The target is an FtsK gamma domain-containing protein from Cupriavidus: MTGTVVLRDLHLTTPEAFDAAYAEAIRLVHTHRAASISLVQRYLRIGYEPARDLLARMVRETTFVRTMPGGLYMYAPEPLASELKALHGFVTDILLSCERGILDAQAVRQIGLKHALLDYVQRGREPRPTDE

The starting design is a 92-residue helical minibinder: MSRAEELVEKLKRLLEARFILVFVAEHSSPEVKELLNEPIERANIMISEVISMLEPAGFSSSFIKDIEAAESRFNEKFKAIIDKIIKKLKSQ

The predicted pose of the binder on its target:
């Protein structure tokens, strides 16, 4: 039972099935230290679109899977380090704006976009113009 | 340097960043303060993650003293700069 996944029962048509597949996909990514659509497809015996959706969820919800150019994913070797670097860049720019006497809401939004520490309401509404 | 020492150093940097953001938020307009909530919460999450990575080793009294010392050095290092920033912010 525990070593065998029942194929086709992971149709991902209910929230419970998707959550169960997500937990298993997370386990696979950590075990193999790799985040690829083909890995998830092969081990969970699911299609391309559900496998991609599981990895896209990991990008949104975790620090250990990131996107790469070309629509690829990677298991991030230093997820905490990259987020710490972004946070420190944000703080540095905030302090520079304060020192210059120009910190206002517009400046904070621009600095947040630069470091991907956005007001998530804005980021969720308006995709980048070139990516329409 | 051991993995635990690397994590403690990351924790010090995270606490420093969080302290600065909270300080700026408390001395800024309500709109800026509201915008800084998300970066502060992101820092809180990272702090919790680092603490969770350190928990298997336990928190010794020397670890607590190291964190308190780092906070004290932060306050000394940045007090003059923060005071200058507060003066500029209040003169807006």
């Amino acid at each position: 039972m525990t070593g065998t996944v029942v194929l086709r029962d992971l149709h991902l048509t209910t929230p419970e099935a998707f959550d169960a597949a997500y937990a298993e996909a997370i386990r696979l990514v950590h075990t193999h230290r790799a985040a690829s659509i083909s890995l998830v497809q092969r081990y969970l015996r699911i299609g391309y679109e559900p496998a991609r959706d599981l990895l896209a969820r990991m990008v949104r919800e975790t620090t250990f899977v990131r996107t790469m150019p070309g629509g690829l994913y990677m298991y991030a070797p230093e997820p905490l380090a990259s987020e710490l670097k972004a946070l420190h860049g944000f703080v540095t720019d905030i302090l520079l704006s304060c020192e210059r006497g120009i910190l206002d809401a517009q400046a904070v939004r621009q600095i947040g976009l630069k470091h991907a520490l956005l007001d998530y309401v804005q980021r969720g509404r308006e995709p980048r113009p070139t990516d329409e | 340097m051991s993995r635990a020492e690397e994590l403690v150093e990351k924790l010090k940097r995270l606490l420093e960043a969080r302290f600065i953001l909270v300080f700026v938020a408390e001395h800024s307009s309500p709109e800026v303060k509201e915008l800084l909530n998300e970066p502060i919460e992101r820092a809180n999450i990272m702090i919790s993650e680092v603490i969770s990575m350190l928990e298997p080793a336990g928190f010794s009294s020397s670890f607590i003293k190291d964190i308190e010392a780092a906070e004290s050095r932060f306050n000394e290092k940045f007090k003059a700069i923060i005071d200058k920033i507060i003066k500029k912010l209040k003169s807006q």

The site on the target centres on a largely hydrophobic helical stretch from Leu80 to Glu99, bordered by Ala105, Val108, Arg109 and nearby loops. All structures and shifts in binding described here come from computation, not from experiment. Each variant is compared with the template, meaning the best design up to that point, which is initially the starting design.

## Positions 24, 32 and 88

What does Val24Leu/Val32Asn/Lys88Glu do to the starting design? It ranks far lower in the prediction and is dropped. In the template, Val24 rests on the target's Ile94 and Cys98, Val32 on its Asp104 and Val108, and Lys88 hydrogen-bonds to the backbone of its Glu99. The variant has no reliable placement. Crowding, lost hydrophobic contact or repulsion from Glu99 could each contribute.

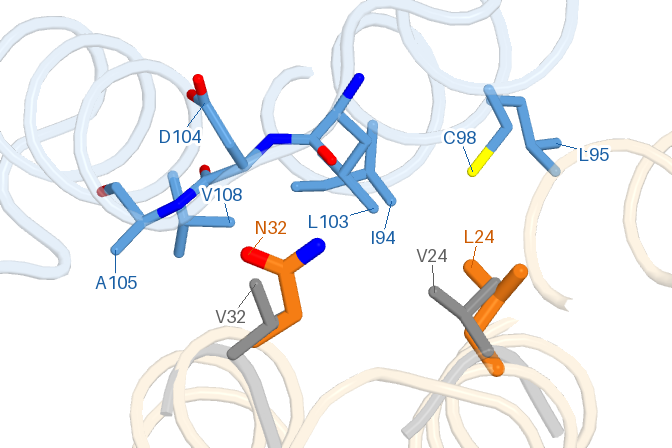
Val32Asn and Val24Leu, overlaid on the template's pose near target Ile94, Cys98, Asp104 and Val108, with old side chains gray, new ones orange and target residues blue. Dashes in these pictures mark polar contacts in a single prediction; the discussion ignores those that don't recur across predictions.

## Position 36

How does Leu36Trp fare? Predicted binding is greatly reduced, so the leucine stays. Leu36 lies against the target's Phe90, whereas the tryptophan variant cannot be positioned with confidence. The broad, rigid indole probably does not fit the space that leucine fills.

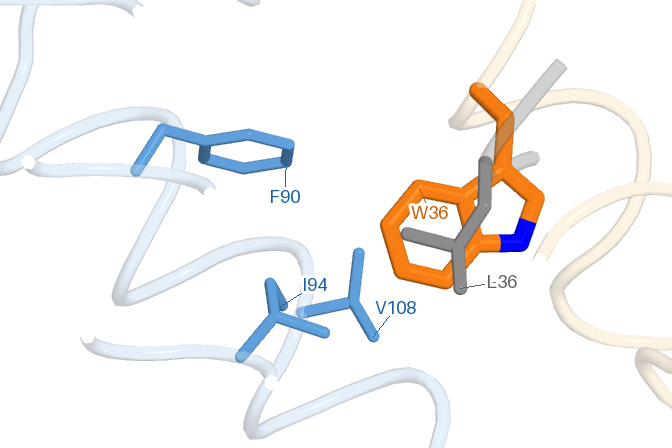
Leu36Trp beside target Phe90, Ile94 and Val108.

## Position 56

Does Pro56Ala make a difference? Predicted binding is essentially unchanged, and the template stands. Pro56 has no steady contact, and alanine only grazes the target's Val59 and Thr67. The binder's Glu49 and Met53 pick up target Arg66 while its Val50 leaves target Leu80, with no net benefit.

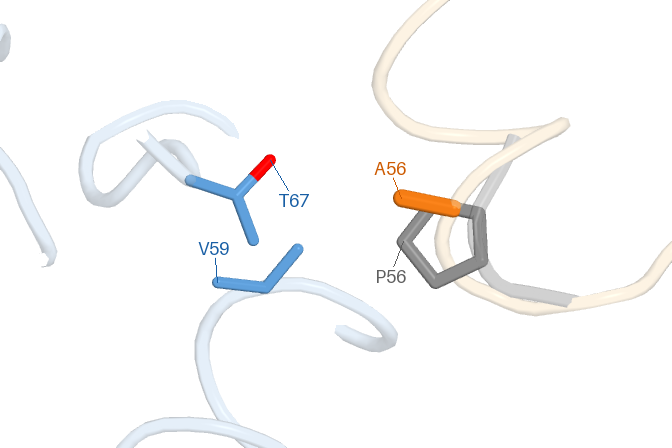
Pro56Ala near target Val59 and Thr67, with the old binder overlaid on the new pose.

## Positions 14, 42 and 49

What follows from Leu14His/Arg42His/Glu49Leu? The variant comes out far behind in the prediction and is set aside. In the template, Leu14 touches target Leu84, Arg42 sits near the like charge of target Arg123, and Glu49 brushes target Thr63 and Leu80. No dependable complex emerges for the variant. A polar histidine facing Leu84 is a plausible liability, but it is not tested alone.

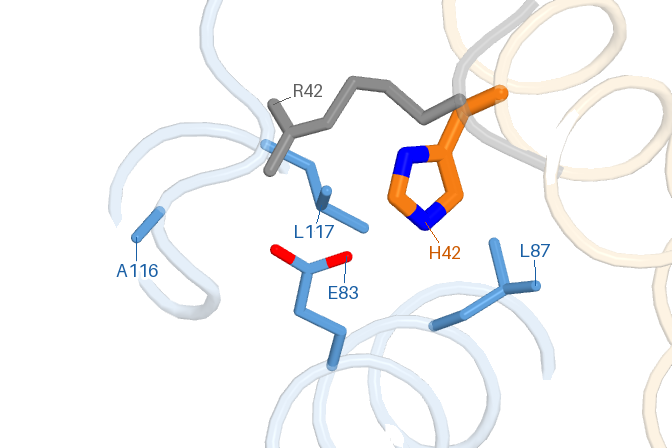
Arg42His, overlaid on the template's pose near target Glu83, Leu87, Ala116 and Leu117.

## Positions 13, 36 and 39

And Arg13Tyr/Leu36Phe/Pro39Gly? This ranks far lower, and none of the changes is kept. The template's Arg13 lies along target Leu84 and His88, hydrogen-bonding to the latter, while Leu36 and Pro39 both meet target Phe90. The variant's binding mode is uncertain. Reshaping both partners of Phe90 may spoil that fit, though the tyrosine could also matter.

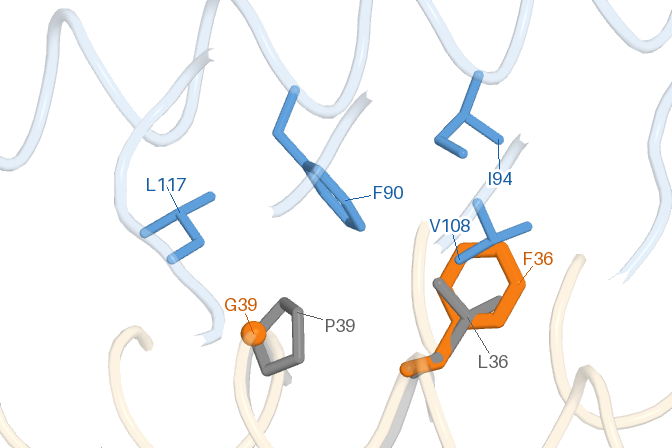
Leu36Phe and Pro39Gly with target Phe90, Ile94, Val108 and Leu117.

## Position 24

What happens with Val24Tyr alone? Predicted binding is sharply reduced, and valine is retained. Its contacts with the target's Ile94 and Cys98 give way to a complex that cannot be modelled reliably. Together with the earlier variant carrying leucine here, this suggests little room for a larger side chain.

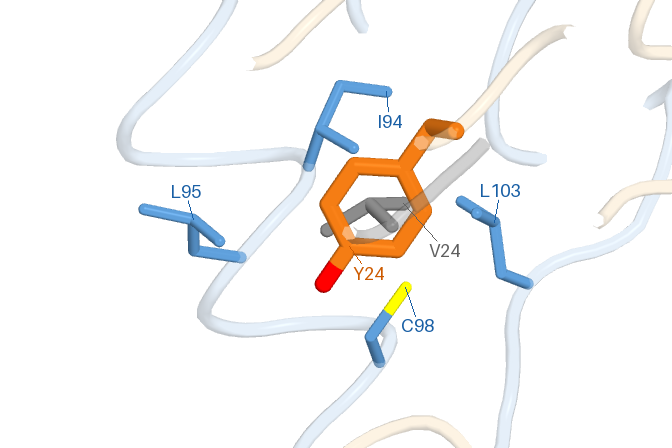
Val24Tyr among target Ile94, Leu95, Cys98 and Leu103.

## Position 17

Where does Ala17Leu land? It comes out ahead in the prediction and becomes the template. Ala17, on the binder's first helix, reaches only target Leu87, while leucine also reaches target His88 and Val91. The longer nonpolar side chain apparently fills space that alanine leaves open against the target's helix.

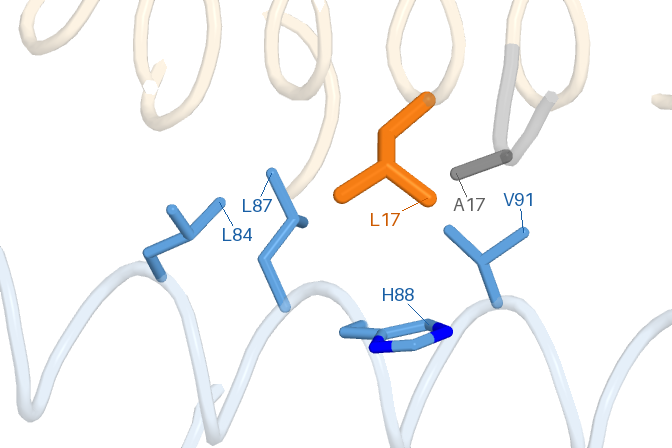
Ala17Leu facing target Leu84, Leu87, His88 and Val91.

## Positions 17, 49 and 84

How does Leu17Gly/Glu49Leu/Lys84Arg compare? Predicted binding is reduced, so the Leu17 template stays. Glycine gives up Leu17's packing and only skims target Val91. Glu49, which in this template hydrogen-bonds to target Thr63 and touches Thr62 and Phe64, becomes a leucine that just brushes target Leu80. Arg84 preserves the lysine's salt bridge to target Glu99. The losses at binder positions 17 and 49 are the likelier causes, though their shares are unknown.

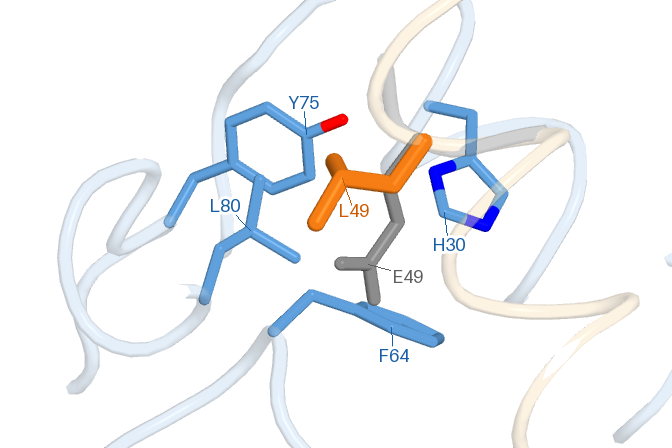
Glu49Leu near target His30, Phe64, Tyr75 and Leu80, with the old binder overlaid on the new pose.

## Positions 17, 32 and 45

What comes of Leu17Gln/Val32Met/Ile45Leu? It ranks far lower and is not adopted. Gln17 keeps leucine's neighbours and adds a hydrogen bond to target His88. Met32 extends valine's contacts to target Leu103 and Ala105, while Leu45 loses isoleucine's contact with target Glu61. Elsewhere, the binder's Arg13 leaves target Leu84 and its Lys84 loses the salt bridge to Glu99. Burying a polar amide among hydrophobic residues may cost more than its hydrogen bond returns, but the changes cannot be separated.

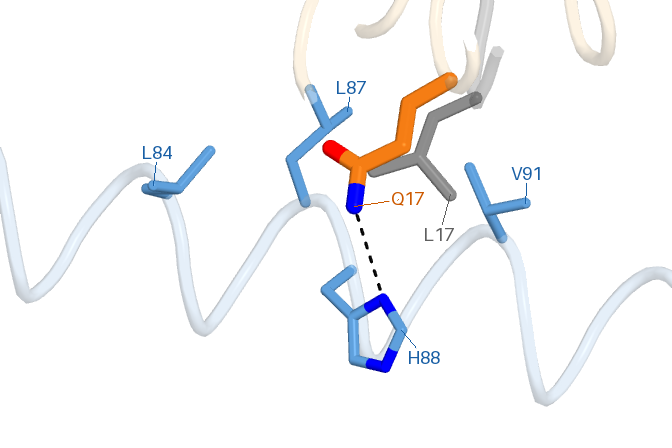
Leu17Gln with target Leu84, Leu87, His88 and Val91.

## Position 14

What is the effect of Leu14Val? The variant ranks about level with the template, which is kept. Leucine sits against target Leu84, and the shorter valine only glances off Leu84 and Leu87. Close packing here seems dispensable, at least while the side chain remains nonpolar.

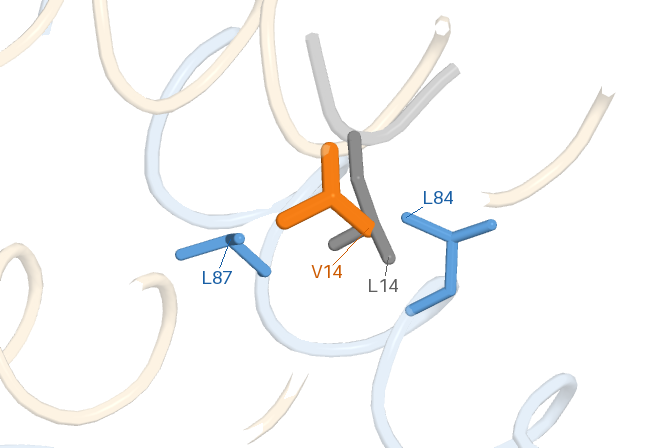
Leu14Val opposite target Leu84 and Leu87.

## Position 49

Does Glu49Ser shift the prediction? Predicted binding is about the same, and glutamate stays. Serine keeps the hydrogen bond to the backbone of target Thr63 and the contact with Phe64, but loses the bond to Thr63's side chain. The binder gains contacts with target His30 and Phe64 through Ser52, Met53 and Pro56, while losing polar links to target Glu99 and Gly101. These may roughly cancel.

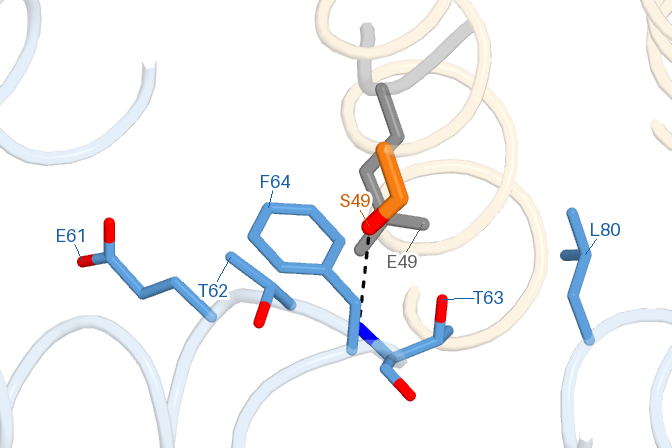
Glu49Ser beside target Glu61, Thr62, Thr63, Phe64 and Leu80.

## Positions 36, 56 and 85

How about Leu36Ala/Pro56Ala/Ile85Gln? The prediction puts it behind the template, and it is discarded. Ala36 no longer reaches target Phe90, and binder position 56 still has no steady partner. Gln85 trades isoleucine's contact with target Leu95 for one with Glu99, keeping Cys98. Salt bridges from the binder's Glu31 and Lys84 also disappear. Since Pro56Ala alone is neutral on the earlier template, the lost hydrophobic packing is the more likely explanation.

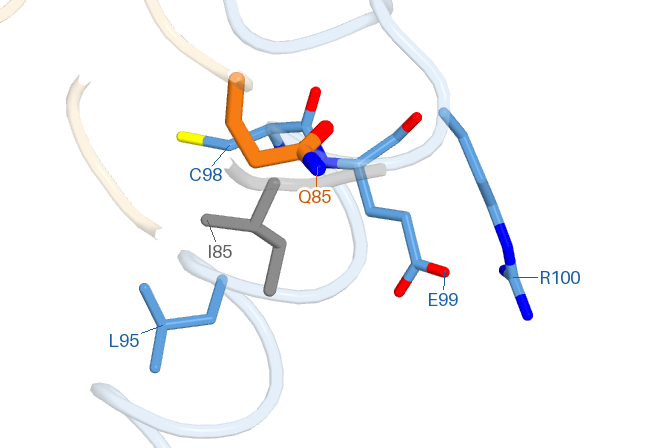
Ile85Gln near target Leu95, Cys98, Glu99 and Arg100.

## Positions 21, 35 and 84

What does Leu21Tyr/Leu35Phe/Lys84Glu bring? Predicted binding is heavily reduced, and the template is left as it is. There, Leu21 nestles against target Phe90 and Val91, Leu35 against target Ala105, Val108 and Arg109, and Lys84 pairs with target Glu99. The variant has no trustworthy pose. Either aromatic ring might be too bulky, and the new glutamate could repel Glu99.

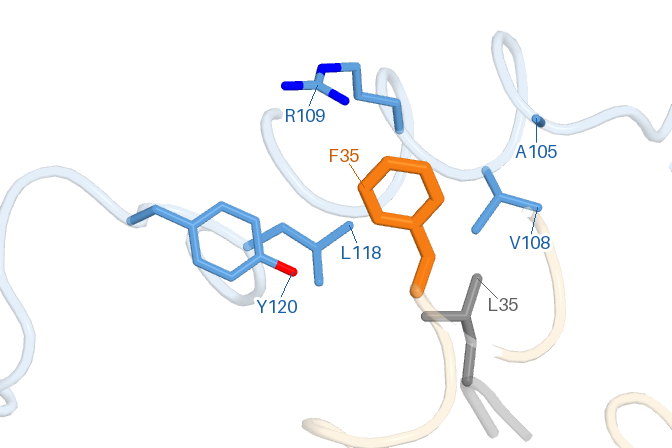
Leu35Phe with target Ala105, Val108, Arg109, Leu118 and Tyr120.

## Positions 24, 36 and 85

Where does Val24Arg/Leu36Met/Ile85Val stand? It comes out well behind in the prediction and goes no further. The template's Val24, Leu36 and Ile85 cover target Ile94, Phe90 and Leu95, respectively, but the variant cannot be placed reliably. A long, charged arginine at position 24 is a natural suspect, given how tyrosine fares there, although the other changes may contribute.

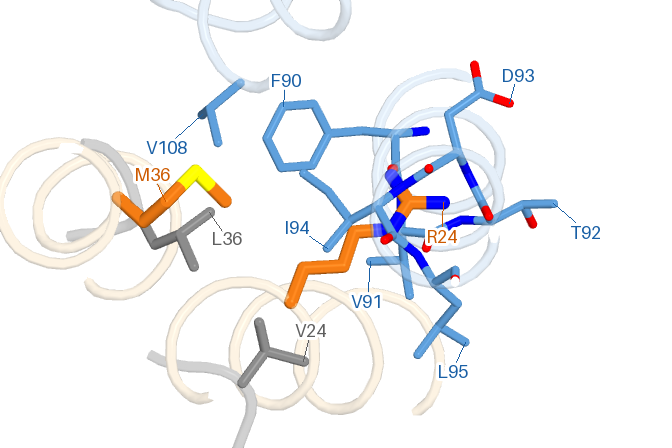
Val24Arg and Leu36Met, overlaid on the template's pose near target Phe90, Val91, Ile94, Leu95 and Val108.

## Positions 10, 13 and 42

What is the result of Lys10Met/Arg13Leu/Arg42Lys? Predicted binding is improved, and all three changes enter the template. Met10 keeps lysine's contacts with target Leu80 and Leu84 but not Ala81, and Leu13 meets Leu84 as arginine does. Lys42 gives up arginine's contact with target Thr63 and only grazes Leu117. The binder's Met46 shifts from target Leu87 to Leu84. The contacts alone do not explain the gain. Uncharged side chains may suit this leucine patch better, but no single change can be credited.

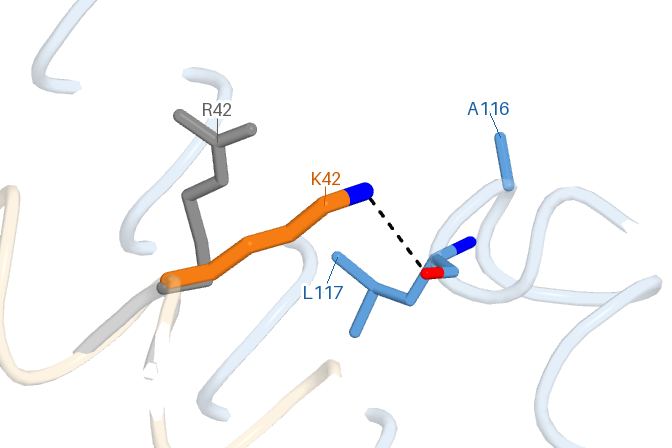
Arg42Lys near target Ala116 and Leu117, with the old binder overlaid on the new pose.

## Position 66

Does Asp66Arg matter? Predicted binding is effectively unchanged, so aspartate remains. Neither side chain, on the binder's third helix, makes steady contact with the target, which probably explains why reversing the charge does so little. The binder's Lys42 settles against target Leu117 without evident benefit.

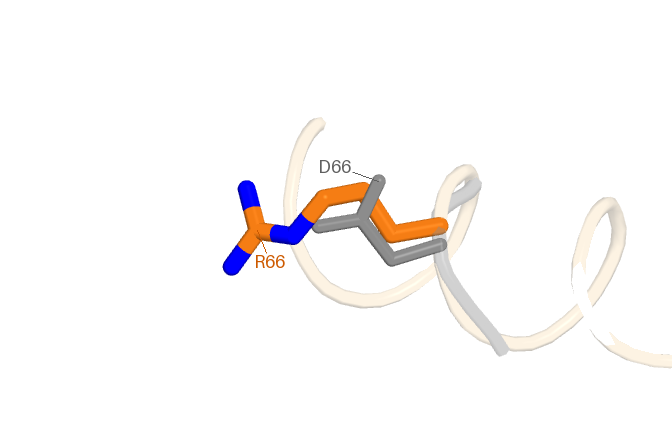
Asp66Arg, with the old binder overlaid on the new pose and no target residue near enough to be drawn.

## Positions 3, 56 and 84

What about Arg3Gln/Pro56Ser/Lys84Leu? It ranks about even with the template and is not carried forward. Gln3 loses arginine's faint contact with target Arg33, Ser56 stays as unengaged as proline, and Leu84 on the binder gives up lysine's contact with target Glu99. The binder's Lys42, Ile85 and Leu89 gain contacts with target Leu117, Glu99 and Gly101, respectively. The changed positions appear peripheral, or their losses are offset.

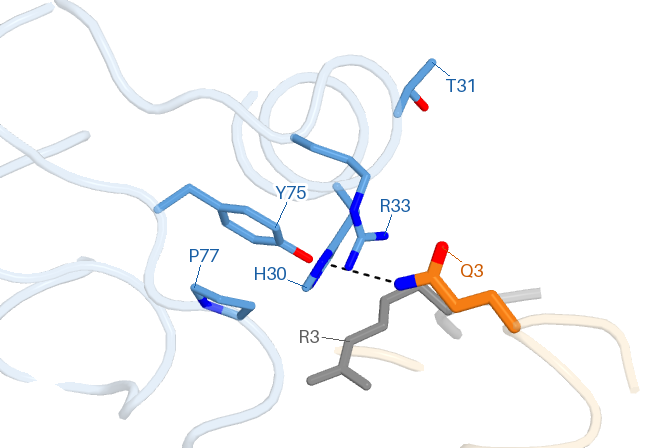
Arg3Gln near target His30, Thr31, Arg33, Tyr75 and Pro77.

## What the predictions favor

The best design overall carries Lys10Met/Arg13Leu/Ala17Leu/Arg42Lys. It ranks far higher than the starting design, with a confidently predicted interface.

Its sequence is: MSRAEELVEMLKLLLELRFILVFVAEHSSPEVKELLNEPIEKANIMISEVISMLEPAGFSSSFIKDIEAAESRFNEKFKAIIDKIIKKLKSQ

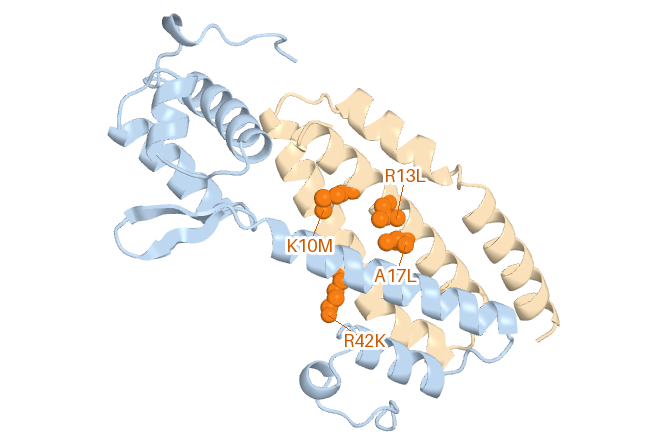
The whole final complex, with the target pale blue, the binder pale orange and side chains that differ from the start as orange spheres.

The predictions favor a continuous nonpolar surface along the target's helix. On the binder's first helix, Met10, Leu13 and Leu14 gather around target Leu84, while Leu17 covers Leu87, His88 and Val91. Leucine at position 17 is the one improvement traced to a single change. Further along, the binder's Ile20, Leu21, Val24 and Ile85 cover target Phe90 through Cys98. On its second helix, Leu36 and Pro39 meet target Phe90, Val32 and Leu35 meet Val108, and Met46 and Met53 meet Leu80.

Polar contacts line the edges, where the binder's Glu31 pairs with target Arg109, Glu49 hydrogen-bonds to target Thr63, and Lys88 to the backbone of target Glu99. Some latitude exists: valine at binder position 14 and serine at 49 leave predicted binding about the same, as do the changes at 3, 56 and 66, and leucine at 84.

Above all, the predictions argue against extra bulk at binder positions 24 and 36, where valine and leucine fare best. With less certainty, because the changes come in groups, they also disfavor aromatic rings at 21 and 35, polar residues at 14, 17, 32 and 85, very small ones at 17 and 36, and negative charge facing the target's Glu99.